# Mutating a minibinder against a Klebsiella transcriptional regulator

The target was a sigma 54-interacting transcriptional regulator from Klebsiella pneumoniae.

Target sequence: IIGQSPAILDVIKKAKLCAHHELPIHILGDTGTGKELFAQSIHHYSARGHSPFIAINCAAIPESILESELFGYADGAFTSARKGGKPGVFEMAMNGTVFIDEISEAPLSVQVKLLRVLQEKQFSRLGGDTLITVDFRLITASNKD

Starting binder sequence: MSAKYQFYLLLRALYRNAKKRKKRGEDPKLADEVMELAKRNYDELKAAGELDDFPDPKGLDDDN

Backbone model:
């Protein structure tokens, strides 16, 4: 059995406090500081802890596909679009949690859409008209300046 | 740590990054839109009193 240090216990306490609300959470910290693990702990202790936790790192996904990975796309949205369209992460994580690491590395167009989604509580797939109501908890992260 | 303060931290991070990208010449119209949307959300939090319990948040710009 491993003993718990005061620093580890403090992190767990903070995660439990953050887990008791549904507003977006932004984690500041340098690479390698355990941001995804902290986000997973928040999810685990939340009311959504038995639902999906989906992590996306904006720096790890090509910019050309990041928007469609998050928001999905409708049938016929572009020339090579999959027949019937494809749901994005925000649809697949309904009732769960989405963790977006390195959010500042996302294209500015993606950041605009994210901010509008947070304000309006709804979004559409790329090229689509159907409004989808937000039902996921958002956790984001970035490095300090 | 309040949920509203965490949302403010996201808005500040996006605002500051967009400002830096604009200074580097990256899509200035989109950078302005990110900054405006972040400011709109921040103004709503502030007007609703959601930030009153925190010592002296500096708005969205770290130079202020």
């Amino acid at each position: 059995i491993i003993g718990q240090s005061p620093a580890i216990l403090d992190v767990i306490k903070k995660a439990k406090l953050c887990a008791h609300h549904e507003l977006p959470i932004h984690i500041l910290g340098d690479t390698g500081t355990g941001k995804e693990l902290f986000a997973q702990s928040i999810h685990h202790y939340s009311a959504r802890g038995h639902s999906p936790f989906i992590a996306i790192n904006c720096a790890a996904i090509p910019e050309s596909i990041l928007e469609s990975e998050l928001f999905g796309y409708a049938d016929g949205a572009f020339t090579s679009a999959r027949k019937g369209g494809k749901p994005g992460v925000f649809e697949m994580a309904m009732n769960g949690t989405v963790f977006i690491d390195e959010i500042s590395e996302a294209p500015l167009s993606v950041q605009v859409k994210l901010l509008r989604v947070l304000q309006e509580k709804q979004f559409s797939r790329l090229g689509g008209d159907t409004l989808i109501t937000v039902d996921f908890r958002l956790i984001t992260a970035s490095n300090k300046d | 740590m309040s949920a509203k303060y965490q949302f403010y931290l996201l808005l500040r991070a996006l605002y500051r990054n967009a400002k830096k990208r604009k200074k580097r010449g990256e899509d200035p119209k989109l950078a302005d839109e990110v900054m405006e949307l972040a400011k709109r959300n921040y103004d709503e939090l502030k007007a609703a009193g959601e930030l009153d319990d925190f010592p002296d948040p500096k708005g969205l710009d770290d130079d202020n």

All structures and binding outcomes described here were predicted by computer rather than measured.

## Step 1

Mutating the binder's arginine 12 to lysine, lysine 29 to glutamate, arginine 40 to lysine and aspartate 56 to glutamate made no appreciable difference in silico. Lys40 rested against target Gln119, which the arginine had only grazed, and the other positions had no lasting contact before or after. The starting design was retained.

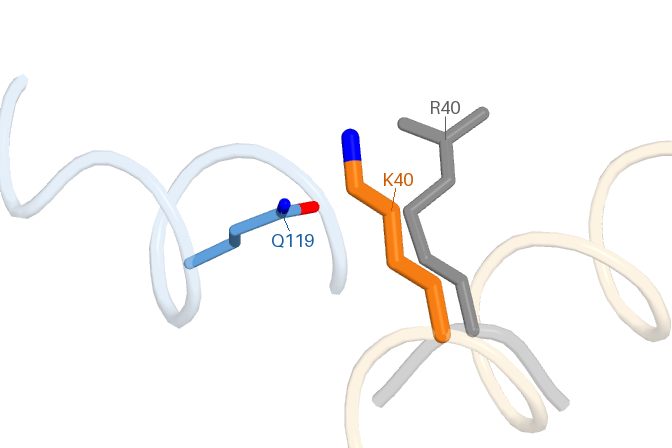
Arginine 40 to lysine beside target Gln119, with the old side chain gray, the new one orange and target residues blue. Here and below, any dashes link polar atoms that lie close in one sampled model; the text goes by what most predictions agree on, which may be fewer bonds.

## Step 2

Alanine 13 to threonine, asparagine 41 to methionine and leucine 45 to arginine were together expected to help, and became part of the best design so far. On the first helix, Thr13 kept alanine's contact with target His26 and added a hydrogen bond to it. On the second, Met41 lay against target Leu115, Leu118 and Gln119, where asparagine had made little contact. Arg45 just reached target Leu23. A hydroxyl suits a histidine and a flexible nonpolar chain suits leucines, so either Thr13 or Met41 could explain the gain.

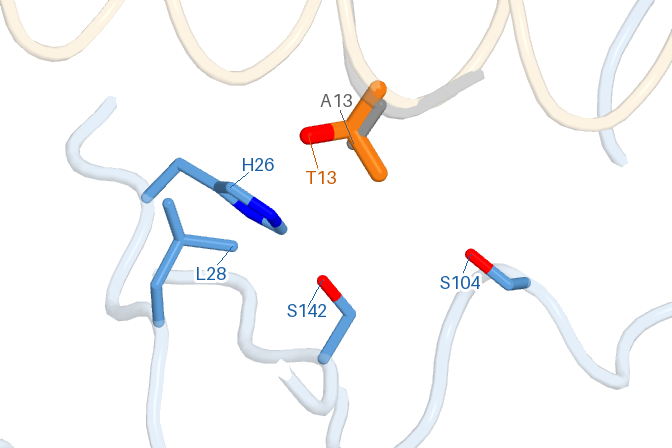
Alanine 13 to threonine, with target His26, Leu28, Ser104 and Ser142.

## Step 3

A variant with glutamine 6 to tryptophan, asparagine 17 to arginine, alanine 31 to glutamine and methionine 41 to leucine greatly underperformed in silico and was dropped. It could not be placed reliably on the target. Gln6 had sat against target Ile25 and Asn17 against target Ser104, so their bulkier replacements may have been hard to accommodate.

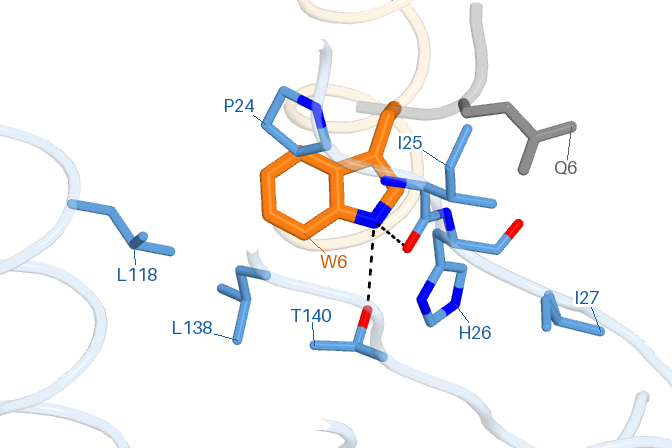
Glutamine 6 to tryptophan, with target Pro24, Ile25, His26 and Ile27.

## Step 4

Alanine 3 to leucine, glutamine 6 to tyrosine, leucine 10 to aspartate and leucine 37 to phenylalanine were expected to hurt badly and were not kept. The binder shifted, taking position 3 from target His21 and Leu23 to Thr33 and Phe38. Thr13 lost target His26, and Lys20 lost its salt bridge to target Asp145. Asp10 still met target His26, but a charge within the interface was probably costly.

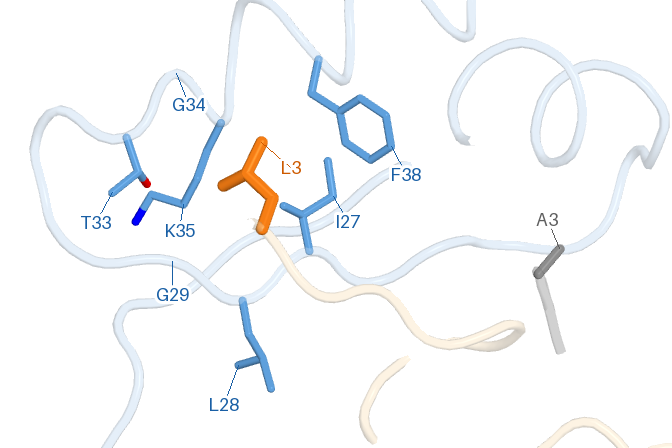
Alanine 3 to leucine near target Thr33 and Phe38, with the old binder laid onto the new pose.

## Step 5

With asparagine 17 to histidine, alanine 31 to serine and leucine 37 to glutamate, the binder underperformed by a wide margin in silico and was set aside. No dependable binding mode emerged. Leu37 had covered target Val112, Leu115 and Arg116, a largely nonpolar patch that would probably suit a carboxylate poorly despite the arginine.

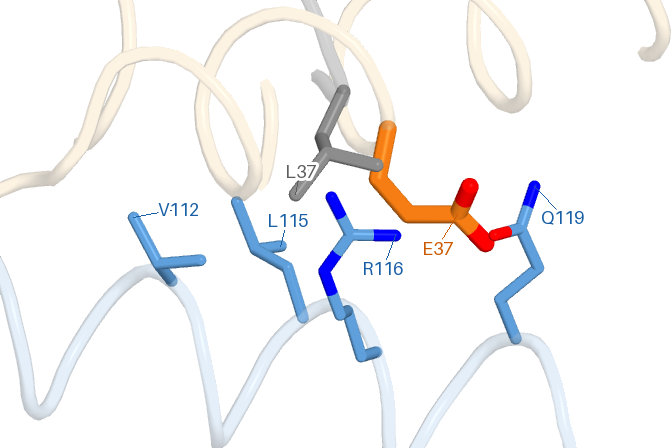
Leucine 37 to glutamate, overlaid on the earlier design's pose, with target Val112, Leu115 and Arg116.

## Step 6

Leucine 14 to alanine, aspartate 27 to glutamate and glutamate 44 to isoleucine were expected to hurt severely and were discarded. Leu14 had nestled among target Ile103, Gln111 and Leu115, whereas alanine only brushed the latter two. Binder positions 27 and 44 stayed marginal, which made the lost nonpolar bulk at 14 the likeliest cause.

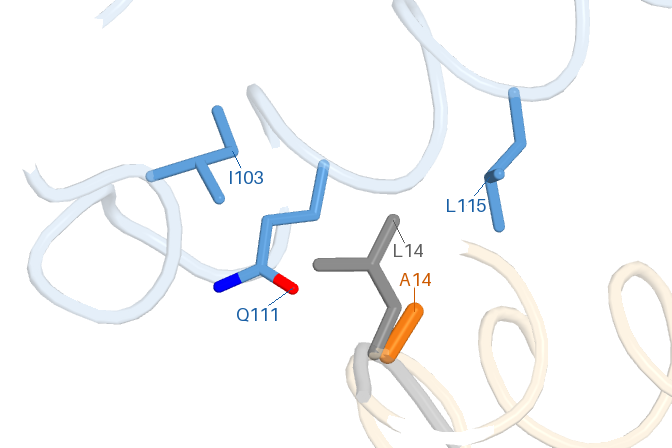
Leucine 14 to alanine, with target Ile103, Gln111 and Leu115.

## Step 7

Combining leucine 10 to tyrosine, leucine 30 to glutamate and valine 34 to alanine gave a design that heavily underperformed in silico and went no further. Tyr10 reached widely, to target Ile103, Leu114, Leu115 and Leu118, and hydrogen-bonded to the backbone of target Gln111. However, binder positions 30 and 34 largely let go of target Leu108, Ser109 and Val112, and Leu14 lost target Ile103. The ring's new contacts apparently did not repay the losses.

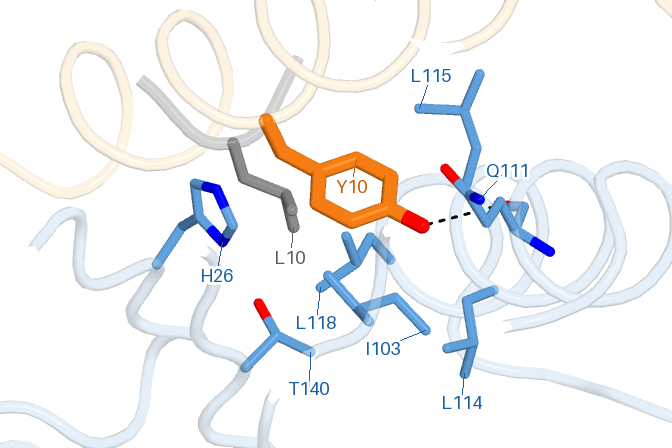
Leucine 10 to tyrosine, with target His26, Ile103, Gln111, Leu114, Leu115 and Leu118.

## Step 8

Alanine 38 to leucine, arginine 40 to glutamine and methionine 41 to histidine were expected neither to help nor to hurt, so the step 2 design stood. Leu38 met target Leu115, His41 hydrogen-bonded to that residue's backbone, and Gln40 bonded to target Gln119 while removing a positive charge near target Arg116. These gains may have been offset as Thr13 lost its hydrogen bond and Leu14 parted from target Leu115.

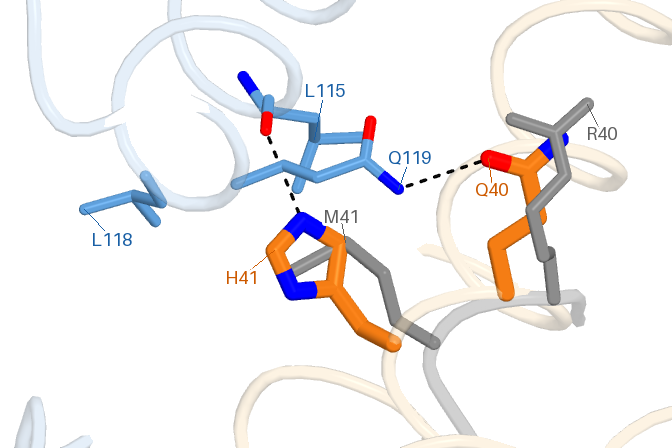
Methionine 41 to histidine and arginine 40 to glutamine, with target Leu115, Leu118 and Gln119.

## Step 9

The design carrying alanine 3 to leucine, glutamate 26 to glycine, glutamate 33 to tyrosine and leucine 37 to serine underperformed sharply in silico and was rejected. Leu3 added contact with target Ile25, but Tyr33 could not keep the salt bridge to target Arg116, and the small, polar Ser37 all but vacated the patch around target Leu115. Those losses on the binder's second helix plausibly dominated.

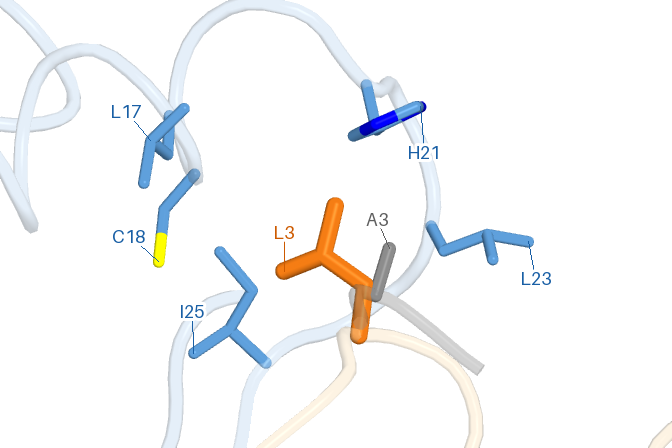
Alanine 3 to leucine, with target His21, Leu23 and Ile25.

## Step 10

Glutamate 33 to glutamine, alanine 38 to phenylalanine and arginine 45 to valine were expected to hurt a great deal and were left behind. Gln33 still lay against target Val112 but, being neutral, lost the salt bridge to target Arg116. That suggested the charge mattered, although Phe38 and Val45, neither in lasting contact with the target, might instead have disturbed the binder's fold.

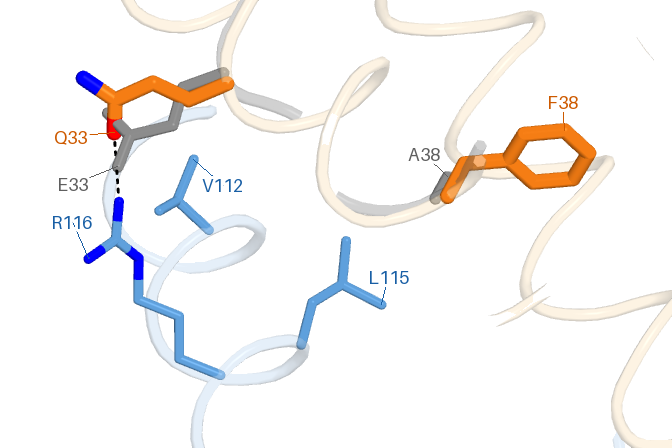
Glutamate 33 to glutamine and alanine 38 to phenylalanine, with target Val112, Leu115 and Arg116.

## Step 11

After mutation of glutamine 6 to histidine, leucine 10 to serine, threonine 13 to glutamine and glutamate 33 to leucine, the binder greatly underperformed in silico and was abandoned. Its placement was too uncertain to read. The replaced residues had engaged target Ile25, His26, Val112 and Arg116, so both binder helices may have lost support at once.

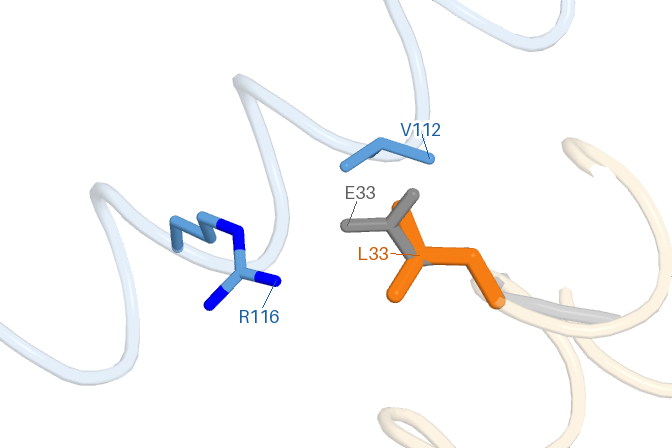
Glutamate 33 to leucine, superimposed on the earlier design's pose, with target Val112 and Arg116.

## Step 12

A variant with lysine 4 to histidine, glutamine 6 to arginine, phenylalanine 7 to tyrosine and lysine 20 to arginine outperformed the step 2 design in silico and became the best design so far. His4 and Tyr7 both settled against target Leu23, with position 7 keeping target Pro24 and giving up Leu118. Arg6 stayed on target Ile25 and hydrogen-bonded to the backbone of target His26. Arg20 bonded to the backbone of target Asp145, replacing lysine's salt bridge. A closer fit along the target's loop and strand was a plausible benefit, though no mutation was tested alone.

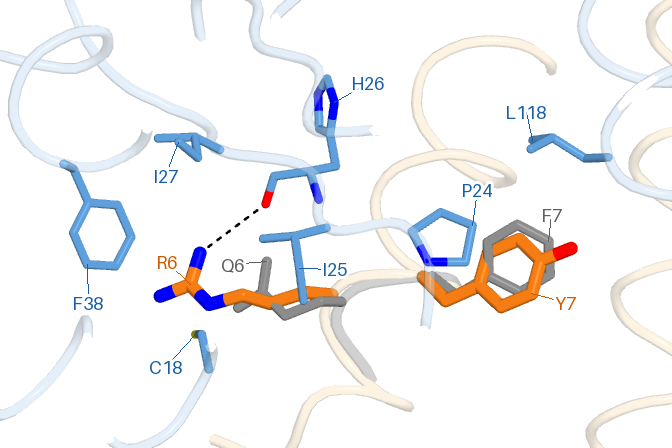
Glutamine 6 to arginine and phenylalanine 7 to tyrosine, with target Pro24, Ile25, His26 and Leu118.

## Step 13

Arginine 6 to serine, leucine 11 to tryptophan, alanine 18 to methionine and arginine 21 to asparagine were expected to hurt badly and were not adopted. The complex was not modelled convincingly. Arg6 had bonded to the target backbone at His26, and Arg21 to the target backbone at Ser104 and Ala106. Shorter side chains probably could not span those distances, and the added bulk at 11 and 18 may also have interfered.

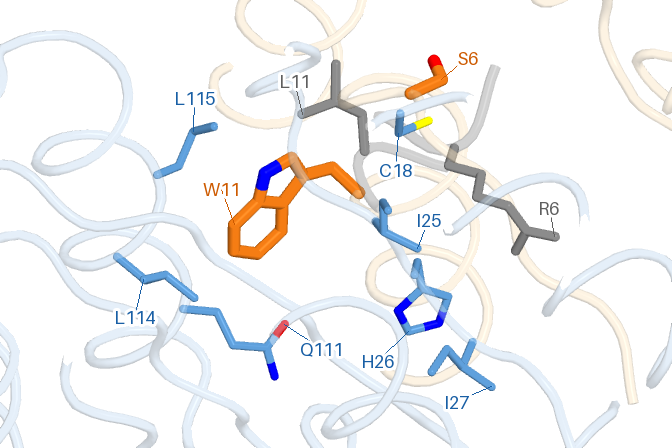
Arginine 6 to serine and leucine 11 to tryptophan, with target Ile25, His26, Gln111 and Leu115.

## Step 14

Changing aspartate 27 to serine, leucine 30 to aspartate and arginine 40 to glutamine left performance in silico about level, and the step 12 design remained. Asp30 kept leucine's contacts with target Leu108 and Ser109, suggesting a spot exposed enough to accept charge. Ser27 stayed peripheral, and Gln40 gave up a hydrogen bond to target Gln119 without evident cost.

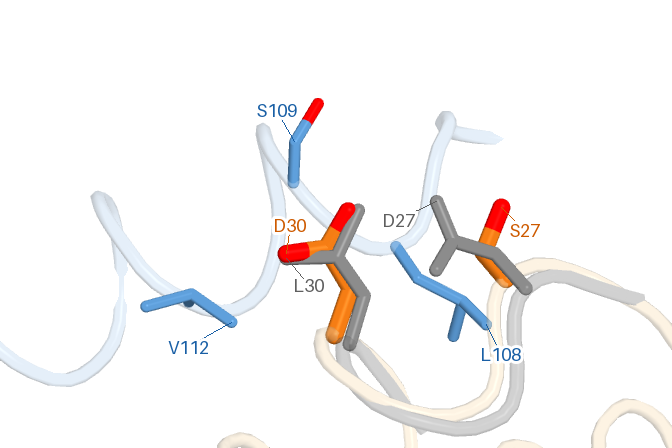
Leucine 30 to aspartate and aspartate 27 to serine, with target Leu108, Ser109 and Val112.

## Step 15

Leucine 9 to lysine, leucine 10 to alanine and alanine 31 to methionine produced a binder that underperformed severely in silico and was dropped. It found no well-defined position. The two leucines had flanked target His26, with Leu9 also meeting target Leu28 and Leu10 target Thr140, so the target's strands may have lost needed nonpolar cover.

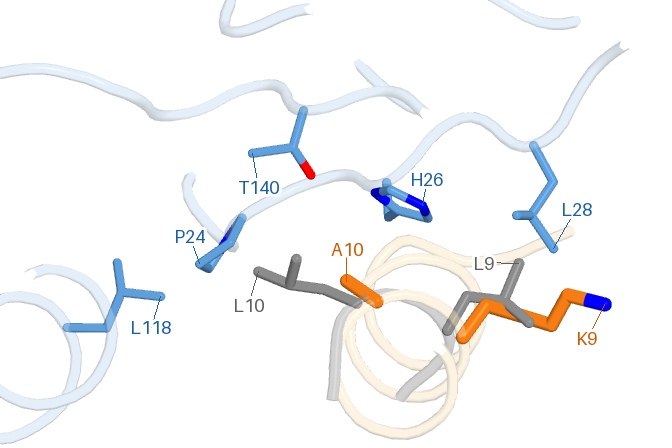
Leucine 10 to alanine and leucine 9 to lysine, laid onto the earlier design's pose, with target His26, Leu28 and Thr140.

## Step 16

Together, arginine 6 to alanine, leucine 9 to isoleucine, arginine 21 to leucine and alanine 31 to aspartate were expected to hurt greatly and were discarded. Again there was no trustworthy arrangement to inspect. Neither Ala6 nor Leu21 had a side chain able to hydrogen-bond to the target backbone, consistent with the reading of step 13.

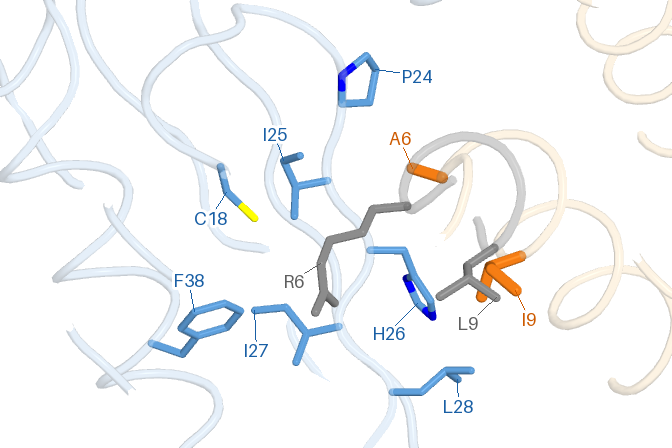
Arginine 6 to alanine and leucine 9 to isoleucine, overlaid on the earlier design's pose, with target Ile25, His26 and Leu28.

## Step 17

With leucine 10 to glutamine, aspartate 27 to valine and arginine 40 to tyrosine, the design underperformed in silico and was not kept. The binder shifted, and Gln10 hydrogen-bonded to target Thr140 and nearby backbone. Tyr5 gained target Val11 and Thr33, but binder Ala3, His4 and Arg6 lost target His21, Leu23 and Ile25, respectively. Satisfying the polar amide may have favored a poorer seating of the helix.

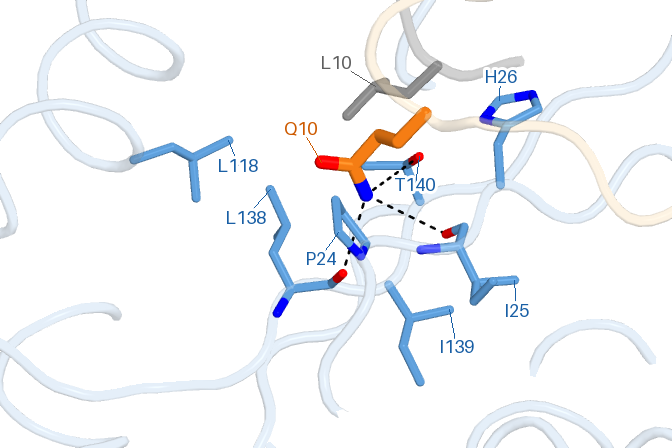
Leucine 10 to glutamine, with target Pro24, Ile25, Leu138 and Thr140.

## Step 18

Leucine 14 to valine, arginine 20 to histidine, arginine 21 to phenylalanine and glutamate 33 to tryptophan were expected to hurt severely and were rejected. Val14 retained only target Leu115, and His20 no longer held target Asp145. Phe21 still leaned on target Leu108 but lost the backbone hydrogen bonds, while Trp33 forfeited the salt bridge to target Arg116. Any of these could have contributed.

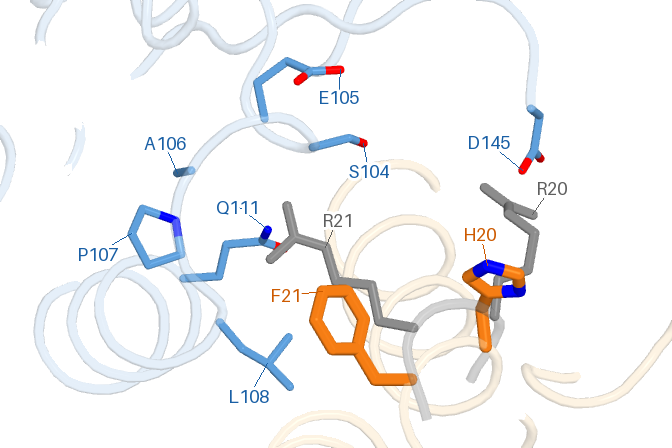
Arginine 21 to phenylalanine and arginine 20 to histidine, with target Ser104, Ala106, Leu108 and Asp145.

## The resulting design

The best design overall came from step 12. It carried the mutations of steps 2 and 12, outperformed the starting binder in silico and had a confidently predicted interface.

Final binder sequence: MSAHYRYYLLLRTLYRNAKRRKKRGEDPKLADEVMELAKRMYDERKAAGELDDFPDPKGLDDDN

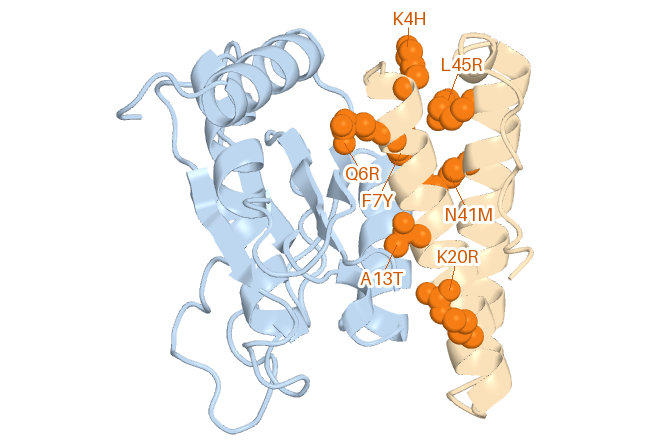
The whole final complex, with the target pale blue, the binder pale orange and side chains that differ from the start as orange spheres.

## What this target wants from a binder

Because mutations always came in groups, these preferences are inferences. The predictions favored a nonpolar center of binder leucines: Leu10 against target His26 and Thr140, Leu14 against target Ile103, Gln111 and Leu115, and Leu37 against target Val112, Leu115 and Arg116. Every variant that made one of them smaller, polar or aromatic underperformed.

Around that center, they favored long hydrogen-bond donors reaching the target backbone, as Arg6 and Arg21 did, and an acid at binder position 33 facing target Arg116. The improvements also brought a small hydroxyl side chain at 13 for target His26, methionine at 41 for target Leu115 and Leu118, polar rings at 4 and 7 beside target Leu23, and arginine at 20 near target Asp145.

Binder position 30 accepted aspartate, and position 40 lysine or glutamine, without predicted gain. Changes at binder positions 9 and 31 appeared only in variants that could not be placed, so they warrant caution. Above all, the predictions argued against giving up the central leucines, the arginines at 6 and 21 or the Glu33 salt bridge, even in exchange for new contacts elsewhere.